How does an antibody grip a helical surface where small, nonpolar residues lie among charged ones? Alanine and glycine offer little to hold, while charged side chains are costly to take out of water without a partner. That is the problem posed by this site on a bacterial stress-response A/B barrel domain-containing protein.

The target sequence is: MVRHVVMWRLKEDAGGKGRKEYAAMLAGELEGLGGLIPGILSIQAGVDHGCPGEGFDLVLVSDFPDWDALEAYQLHPEHERVRALVAGAAASRAVVDYQIS

The starting antibody Fv is: VH: QVQLVQSGAEVKKPGSSVKVSCKASGGTLEYYVVGWVRQAPGQGLEWVGSVIALLDLTNYARKFQGRVTITADKSSNIAYMELTSLRFEDTAVYYCARTTAGDDRRSPGVSGIVYVVWGQGTTVTVSS VL: QSALTQPPSASGSPGQSVTISCTGTYNDDDDENYISWYQQHAGKVPKLMIFEDNRRPSGVPDRFSGSKSGNTASLTVSGLQAEDEADYYCSSFIYENQAIVFGGGTKLTVL

Structure prediction before any mutation:
């Protein structure tokens, strides 16, 4: 089983919405991938609760049966659609992928 | 399946404004990045900006900041680009484009912001 | 600000291979800046040929291939055909600026 963790720092001000507001909308899109892409064991996105400006704003934690399933997920058109939305809103990104059990 | 159809050619005077429309059919704009790219006669492609209708989020190339407004109407499935204070050098073909082509059927994944579906282009001519 | 530099022209004979370069020095230590390639025939709209440095969309022939090494991306067209005569643009999404950049374009002539 493989865990895929991604964190994003979002743009400070984007067209009048606050970072927390559009982080929540992106979290919804990311979690929605669970219903659109086969092979995901679990998927959860979260908006940072803490102080603005000191850390990341949005996190994705997802689990897959193996590395091939993670790769298939990353190549899926719905994943690419959501990745483009996040890319348009994100200032930076960090990723950790690792094997569990 | 998804097609982007743009408004017709326009001839404008310097100092005026133009608003180009881009309507999607066979698919939606709301959940995608829609961009605008222009090409002056005999020149290369130049990115103008983008909108994410879902988020009401826009990004503009620095060159156009302050003169361009890009919007999207989720209910009508139309994106717009308005360019103000027109100059002779704004004469170009203006394309709208959208990320990710496939609604279903096996579209290959496309990473980041790359434009897969393109409108036919709108010629804007600025002359006195 | 950042620029993607392409040769203004390239040429080859039918059946040969041609490589078009795209050089960008936008934060050279950032390997997350993917390169895409667009083809544009005269009077036509651009078409995506390569994304993520080396991936092909469905419907693009496998004689089109992409690669990237350091700050230089390359588009290689093998088995050159007359219909490959077009302008080719590299492009990148610049994460820091939330912006798309295009190279100046390369006119490919089939001799």
């Amino acid at each position: 089983m493989v865990r895929h963790v991604v964190m994003w720092r979002l743009k400070e001000d984007a067209g009048g919405k606050g970072r927390k507001e559009y982080a929540a909308m992106l979290a919804g899109e990311l979690e929605g991938l669970g219903g659109l892409i086969p092979g995901i064991l679990s998927i959860q996105a979260g908006v940072d609760h803490g102080c603005p400006g000191e850390g990341f704003d949005l996190v994705l934690v997802s689990d897959f049966p193996d590395w091939d399933a993670l790769e298939a997920y990353q190549l899926h058109p719905e994943h690419e659609r959501v990745r483009a939305l996040v890319a348009g809103a994100a200032a930076s990104r960090a990723v950790v992928d690792y094997q569990i059990s | 399946q998804v097609q982007l159809v743009q408004s017709g050619a326009e001839v404008k005077k310097p100092g005026s404004s133009v608003k180009v429309s881009c309507k999607a059919s066979g698919g939606t704009l709301e959940y995608y990045v829609v961009g605008w790219v222009r090409q002056a006669p005999g020149q290369g492609l130049e990115w103008v900006g983008s909108v994410i209708a879902l988020l009401d989020l826009t990004n503009y190339a620095r060159k156009f900041q302050g003169r361009v407004t890009i919007t999207a109407d989720k209910s009508s499935n139309i994106a717009y680009m308005e360019l103000t204070s027109l100059r002779f050098e704004d004469t170009a073909v203006y394309y709208c484009a959208r990320t990710t082509a496939g609604d279903d059927r096996r579209s290959p994944g496309v990473s980041g912001i790359v434009y897969v579906v393109w409108g036919q282009g709108t010629t804007v001519t600025v002359s006195s | 600000q950042s620029a993607l530099t392409q040769p203004p022209s390239a040429s080859g004979s039918p059946g040969q291979s041609v490589t078009i370069s795209c050089t960008g020095t936008y934060n050279d230590d950032d390997d997350e800046n993917y390169i895409s390639w667009y083809q544009q025939h005269a009077g036509k709209v651009p078409k995506l040929m390569i994304f993520e440095d080396n991936r092909r969309p469905s419907g693009v022939p496998d004689r089109f291939s992409g690669s990237k090494s350091g700050n230089t991306a390359s588009l290689t067209v093998s088995g050159l055909q007359a219909e490959d005569e077009a302008d080719y643009y590299c492009s990148s999404f610049i994460y820091e600026n939330q912006a798309i950049v295009f190279g100046g374009g390369t006119k490919l002539t089939v001799l």

Binder residues are marked HC for heavy chain or LC for light chain, and unmarked residues are the target's. Numbering runs sequentially along each chain, not by an antibody scheme. Every structure and every effect on binding here comes from computation, not experiment. Each step is compared with the best design so far, called the reference.

## Step 1: HC I113Y

HC I113, in CDR-H3, rests against the target's A87. Is HC I113Y neutral as far as binding goes? Yes, it is predicted to be, and the starting design remains the reference. Tyrosine reaches G88 as well as A87, but the salt bridge from HC D56 to K17 disappears, so gain and loss may cancel.

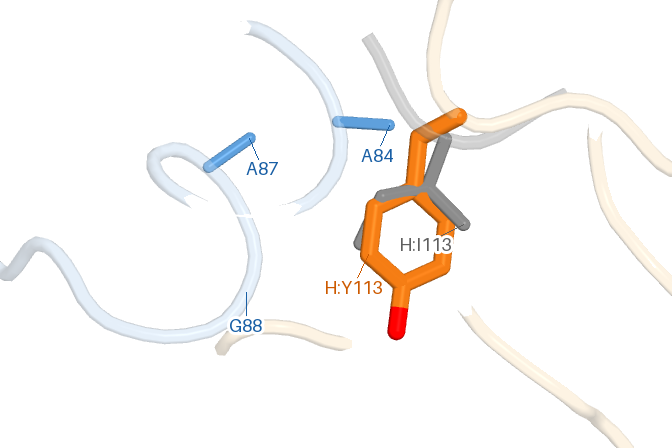
HC I113Y is shown with the old side chain gray, the new one orange, and target A84, A87 and G88 blue. Dashes in these pictures mark polar contacts in a single prediction; the text counts only contacts that most of the models share.

## Step 2: HC Y31K and HC S111G

HC Y31 lies against E29 and R81, with a backbone hydrogen bond to R81, while HC S111 hydrogen-bonds to R83. Would you rate HC Y31K with HC S111G as positive, negative or null for affinity? Positive, the prediction says, and the pair enters the reference.

Lysine keeps both neighbours and trades the hydrogen bond for a salt bridge to E29; glycine only grazes E80 and R83. Charge pairing is a plausible reason, though neither replacement is tested alone.

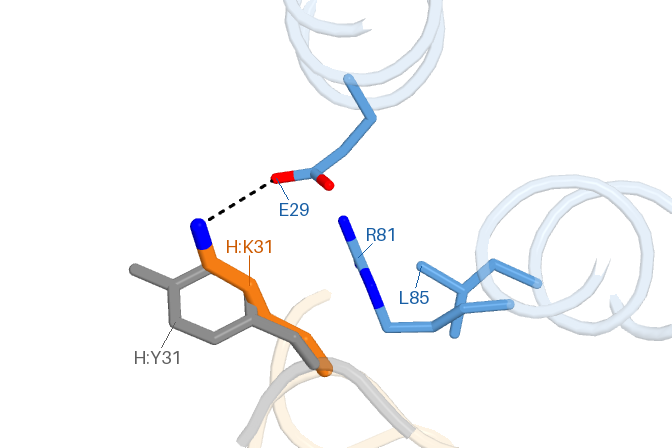
HC Y31K appears beside target E29, R81 and L85.

## Step 3: HC I52W

HC I52, in CDR-H2, sits on L85 and G88. Does the HC I52W variant hold the target as well as before? No, it is predicted to hold less well, and isoleucine stays.

Tryptophan keeps those contacts and hydrogen-bonds to the A84 backbone. Despite further gains elsewhere, packing is lost between HC K31 and E29, HC V33 and L85, and HC L54 and M25. The large ring probably unseats its neighbours.

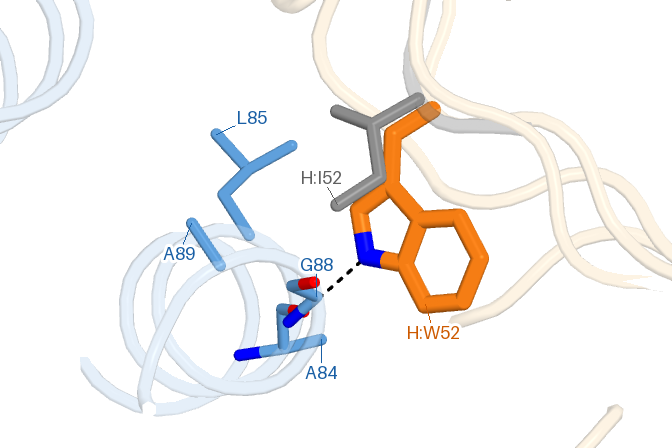
HC I52W is drawn with target A84, L85, G88 and A89.

## Step 4: HC S107K and LC E52D

HC S107 brushes P77, and LC E52 forms a salt bridge with R83 while lying near the similarly charged E80. Are HC S107K and LC E52D together neutral for binding? No, they are computed to be detrimental, and both are dropped.

Neither new residue keeps a lasting contact. Aspartate, one carbon shorter, escapes E80 but apparently cannot reach R83, which may explain the pair's cost.

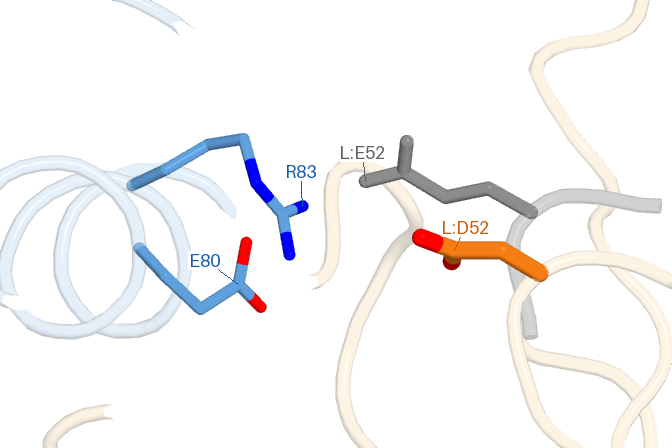
LC E52D is shown near target E80 and R83.

## Step 5: HC T99V

HC T99, in CDR-H3, leans on A84. Is HC T99V positive, negative or null for predicted affinity? Null, most likely, so the reference stands. Valine, similar in shape, still meets A84, although HC T58 loses its backbone hydrogen bond to K11. The threonine hydroxyl seems dispensable.

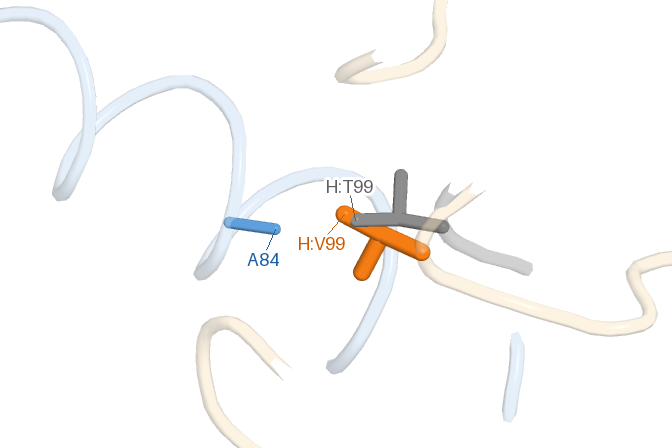
HC T99V appears with target A84.

## Step 6: HC T99S

Take the same threonine against A84. With HC T99S, does the antibody hold on as well? No, its modelled grip weakens, and threonine stays.

Serine scarcely reaches A84 and the binder shifts, losing the HC T58 bond to K11 and the LC E52 bridge to R83. Threonine and valine share a branching methyl group that serine lacks, suggesting that this shape helps seat the binder.

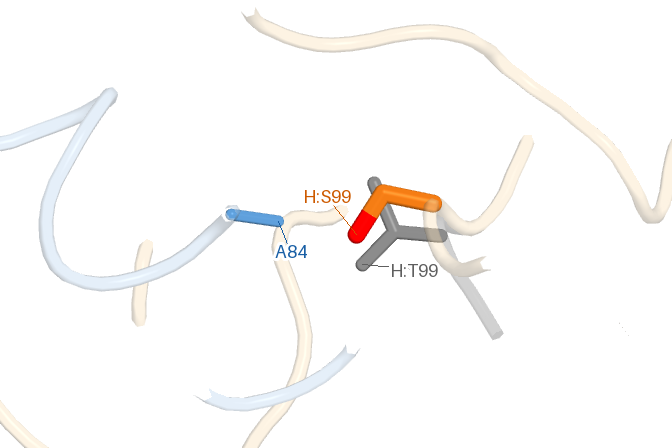
HC T99S appears with target A84.

## Step 7: HC V110G and LC Y95L

HC V110 skims E80, while LC Y95, in CDR-L3, covers A87, A90, A91 and S92. Is combining HC V110G with LC Y95L a neutral change? No, it is predicted to benefit binding, and both are carried forward.

Glycine still skims E80, and leucine retains all but A87. The contacts do not explain the gain, or say which replacement supplies it.

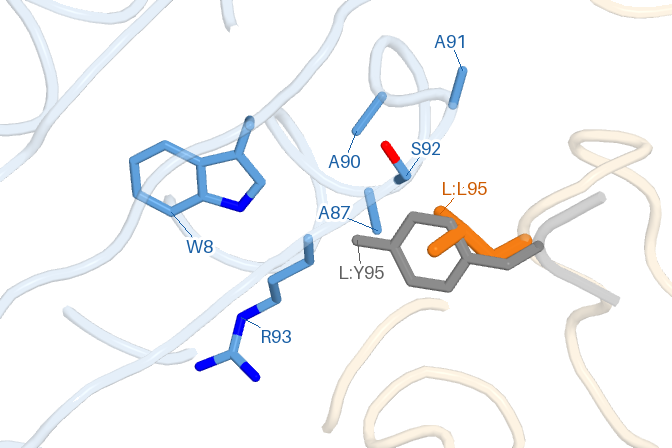
LC Y95L is shown with target residues including A87, A90, A91 and S92.

## Step 8: HC V33W and HC G109W

HC V33, in CDR-H1, nestles against A84 and L85, and HC G109 lightly touches E80. How would you rate HC V33W with HC G109W: positive, negative or null? Strongly negative for predicted affinity, so neither is kept.

HC W33 meets A84 and G88 and hydrogen-bonds to the A84 backbone, but leaves L85; HC W109 finds no stable partner. Although LC Q98 gains contacts, HC I52 and HC N59 both lose theirs with G88. Crowding at the helix is a likely cause, though losing a flexible glycine could also matter.

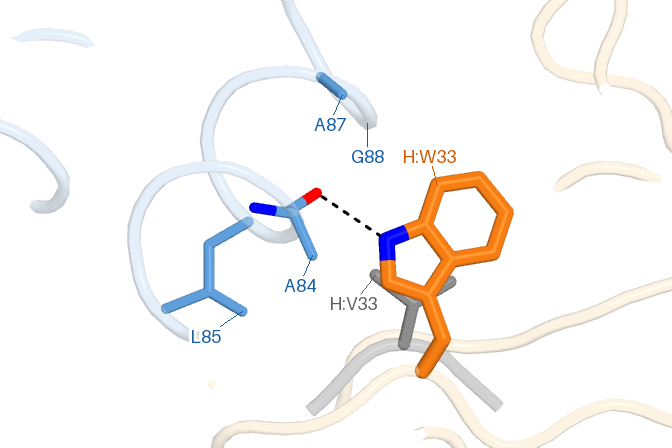
HC V33W is drawn beside target A84, L85, A87 and G88.

## Step 9: HC D56L and LC R55N

HC D56 now only grazes K17, as LC R55 does L75 and E80. Does a variant with HC D56L and LC R55N hold on as well as the reference? No, it is expected to bind less well and is set aside.

Leucine lies against K17 but cannot complement its charge, and asparagine makes no persistent contact. Both replacements remove a charge near an opposite one, so weaker electrostatic attraction may be responsible.

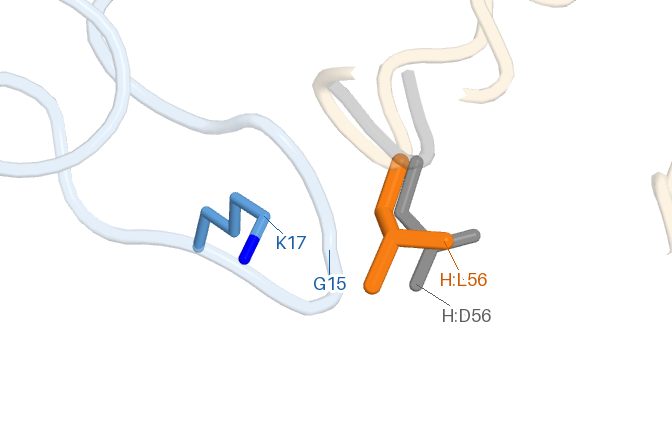
HC D56L is shown with target G15 and K17.

## Step 10: HC P108V

HC P108, in CDR-H3, has no regular contact with the target. Is HC P108V neutral for binding? Yes, as computed, and proline stays. Valine finds no partner either, though LC R55 settles against L75. This side chain probably contributes little to the interface.

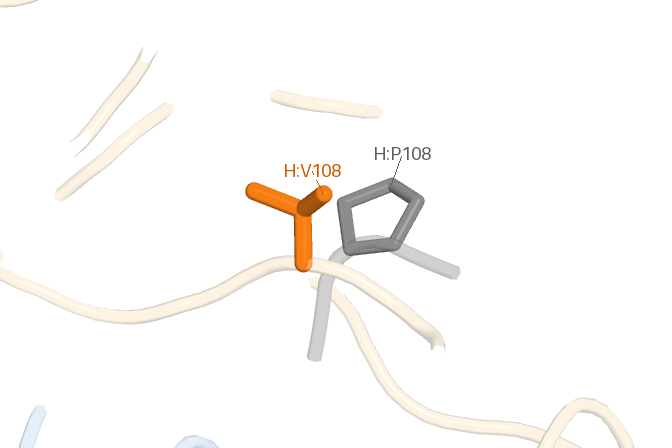
HC P108V is shown with no target residue close enough to draw.

## Step 11: HC L55I

HC L55, in CDR-H2, occupies a hydrophobic patch formed by Y22, M25 and L26. Positive, negative or null: what does HC L55I do to affinity? The prediction is null, leaving the reference unchanged. Isoleucine touches the same residues, with small exchanges elsewhere, so the patch seems to accept either isomer.

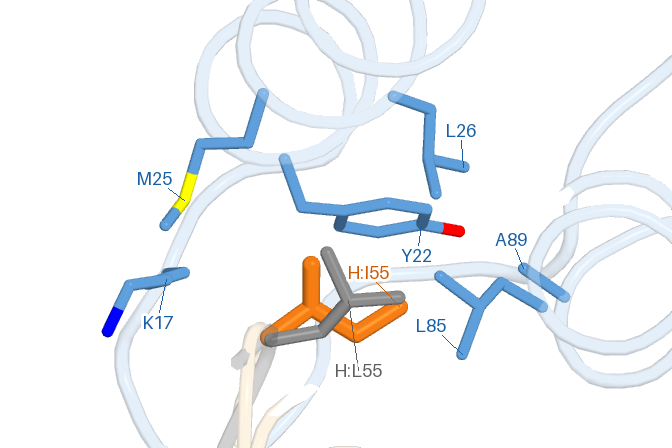
HC L55I appears among target residues including Y22, M25 and L26.

## Step 12: HC L57V and LC L95A

HC L57 contacts K11, Y22 and A89, and LC L95 lies along A90, A91 and S92. After HC L57V and LC L95A, is the target held as firmly? Yes, about as firmly in the model, and the reference keeps both leucines.

Valine meets A14 and Y22, while alanine hardly reaches A90 and A91. LC E32 loses its salt bridge to R93, but new contacts, including a backbone hydrogen bond between HC T58 and A14, may compensate.

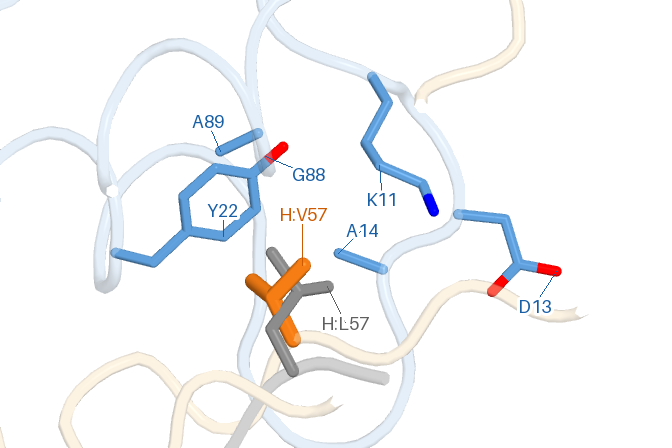
HC L57V is drawn with target residues including K11, A14, Y22 and A89.

## Step 13: HC I113M

HC I113 still rests on A87. Is HC I113M neutral as far as binding goes? No, it is predicted to be beneficial, and it joins the reference.

Methionine also rests on A87, but now HC T100 meets R81, the HC G112 backbone hydrogen-bonds to E80, and LC R55 contacts L75. A flexible, unbranched side chain may let the loop settle in a way that isoleucine and tyrosine do not.

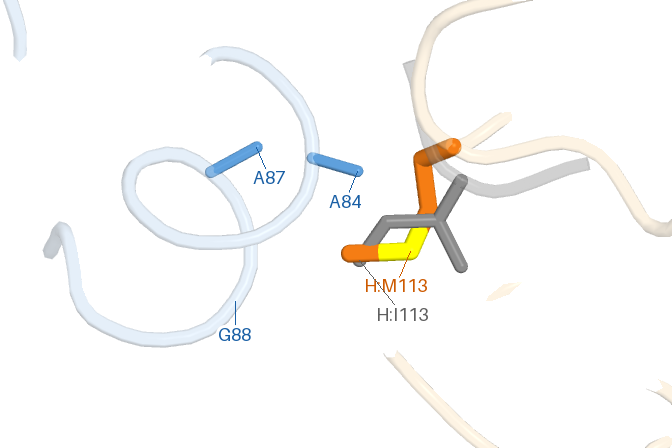
HC I113M is shown beside target A84, A87 and G88.

## Step 14: HC G111H and LC E32Y

HC G111 brushes E80, and LC E32, in CDR-L1, lies against R83. Do HC G111H and LC E32Y rate as positive, negative or null? Negative for computed affinity, so the reference holds.

Histidine makes only glancing contact with E80, R83 and A87, and tyrosine lies against R93. HC R105 gains P77, but the contacts that arrived with HC M113 vanish. Perhaps the pair disturbs that seating of the loop.

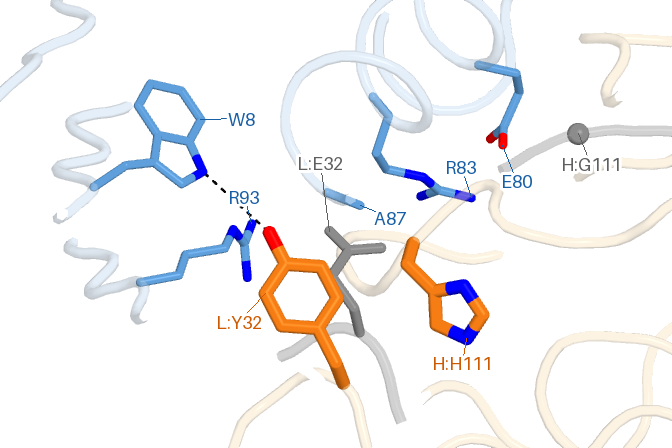
LC E32Y and HC G111H appear with target residues including E80, R83, A87 and R93.

## Step 15: HC D104V and HC P108V

HC D104 has no settled target contact, and HC P108 now just reaches P77. Does the variant with HC D104V and HC P108V hold on as well as before? No, its predicted hold is weaker, and it is not kept.

HC V104 meets E78, HC V108 has no steady partner, and HC S107 and LC Y34 gain P77 and R83, respectively. Since HC P108V alone is neutral in an earlier reference, suspicion falls on HC D104V, but the contacts do not explain the loss.

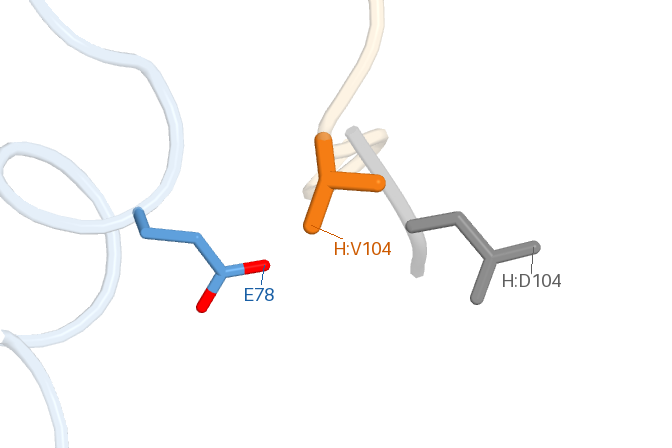
HC D104V is shown near target E78.

## The resulting design

The best design comes from step 13 and carries HC Y31K, HC V110G, HC S111G, HC I113M and LC Y95L. Its predicted binding is far better than the starting design's, and its interface is modelled with confidence.

Its sequence is: VH: QVQLVQSGAEVKKPGSSVKVSCKASGGTLEKYVVGWVRQAPGQGLEWVGSVIALLDLTNYARKFQGRVTITADKSSNIAYMELTSLRFEDTAVYYCARTTAGDDRRSPGGGGMVYVVWGQGTTVTVSS VL: QSALTQPPSASGSPGQSVTISCTGTYNDDDDENYISWYQQHAGKVPKLMIFEDNRRPSGVPDRFSGSKSGNTASLTVSGLQAEDEADYYCSSFILENQAIVFGGGTKLTVL

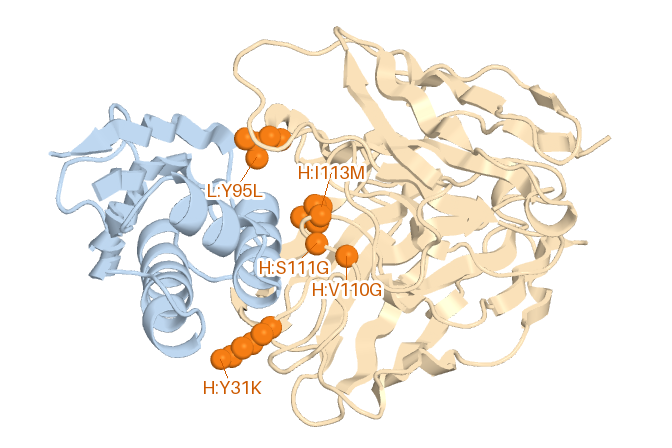
The whole final complex shows the target in pale blue, the binder in pale orange, and side chains that differ from the start as orange spheres.

So what does this target want? The predictions favor moderately sized side chains along the helix from A84 to G88: HC V33 and HC I52, branched threonine or valine at HC 99, and flexible methionine at HC 113. Leucine or isoleucine at HC 55 suits the patch around M25. Leucine at LC 95 and glycines at HC 110 and HC 111 belong to the favored design, though each arrives as half of a pair.

Around this core, the predictions favor complementary charges, with HC K31 facing E29, LC E52 facing R83 and LC R55 facing E80, while HC N59 and LC Q98 hydrogen-bond to the target backbone. They discourage tryptophan at HC 52 and serine at HC 99. On the less certain evidence of paired replacements, they also discourage bulk at HC 33 or HC 111, shortening LC E52, and stripping charges from the rim.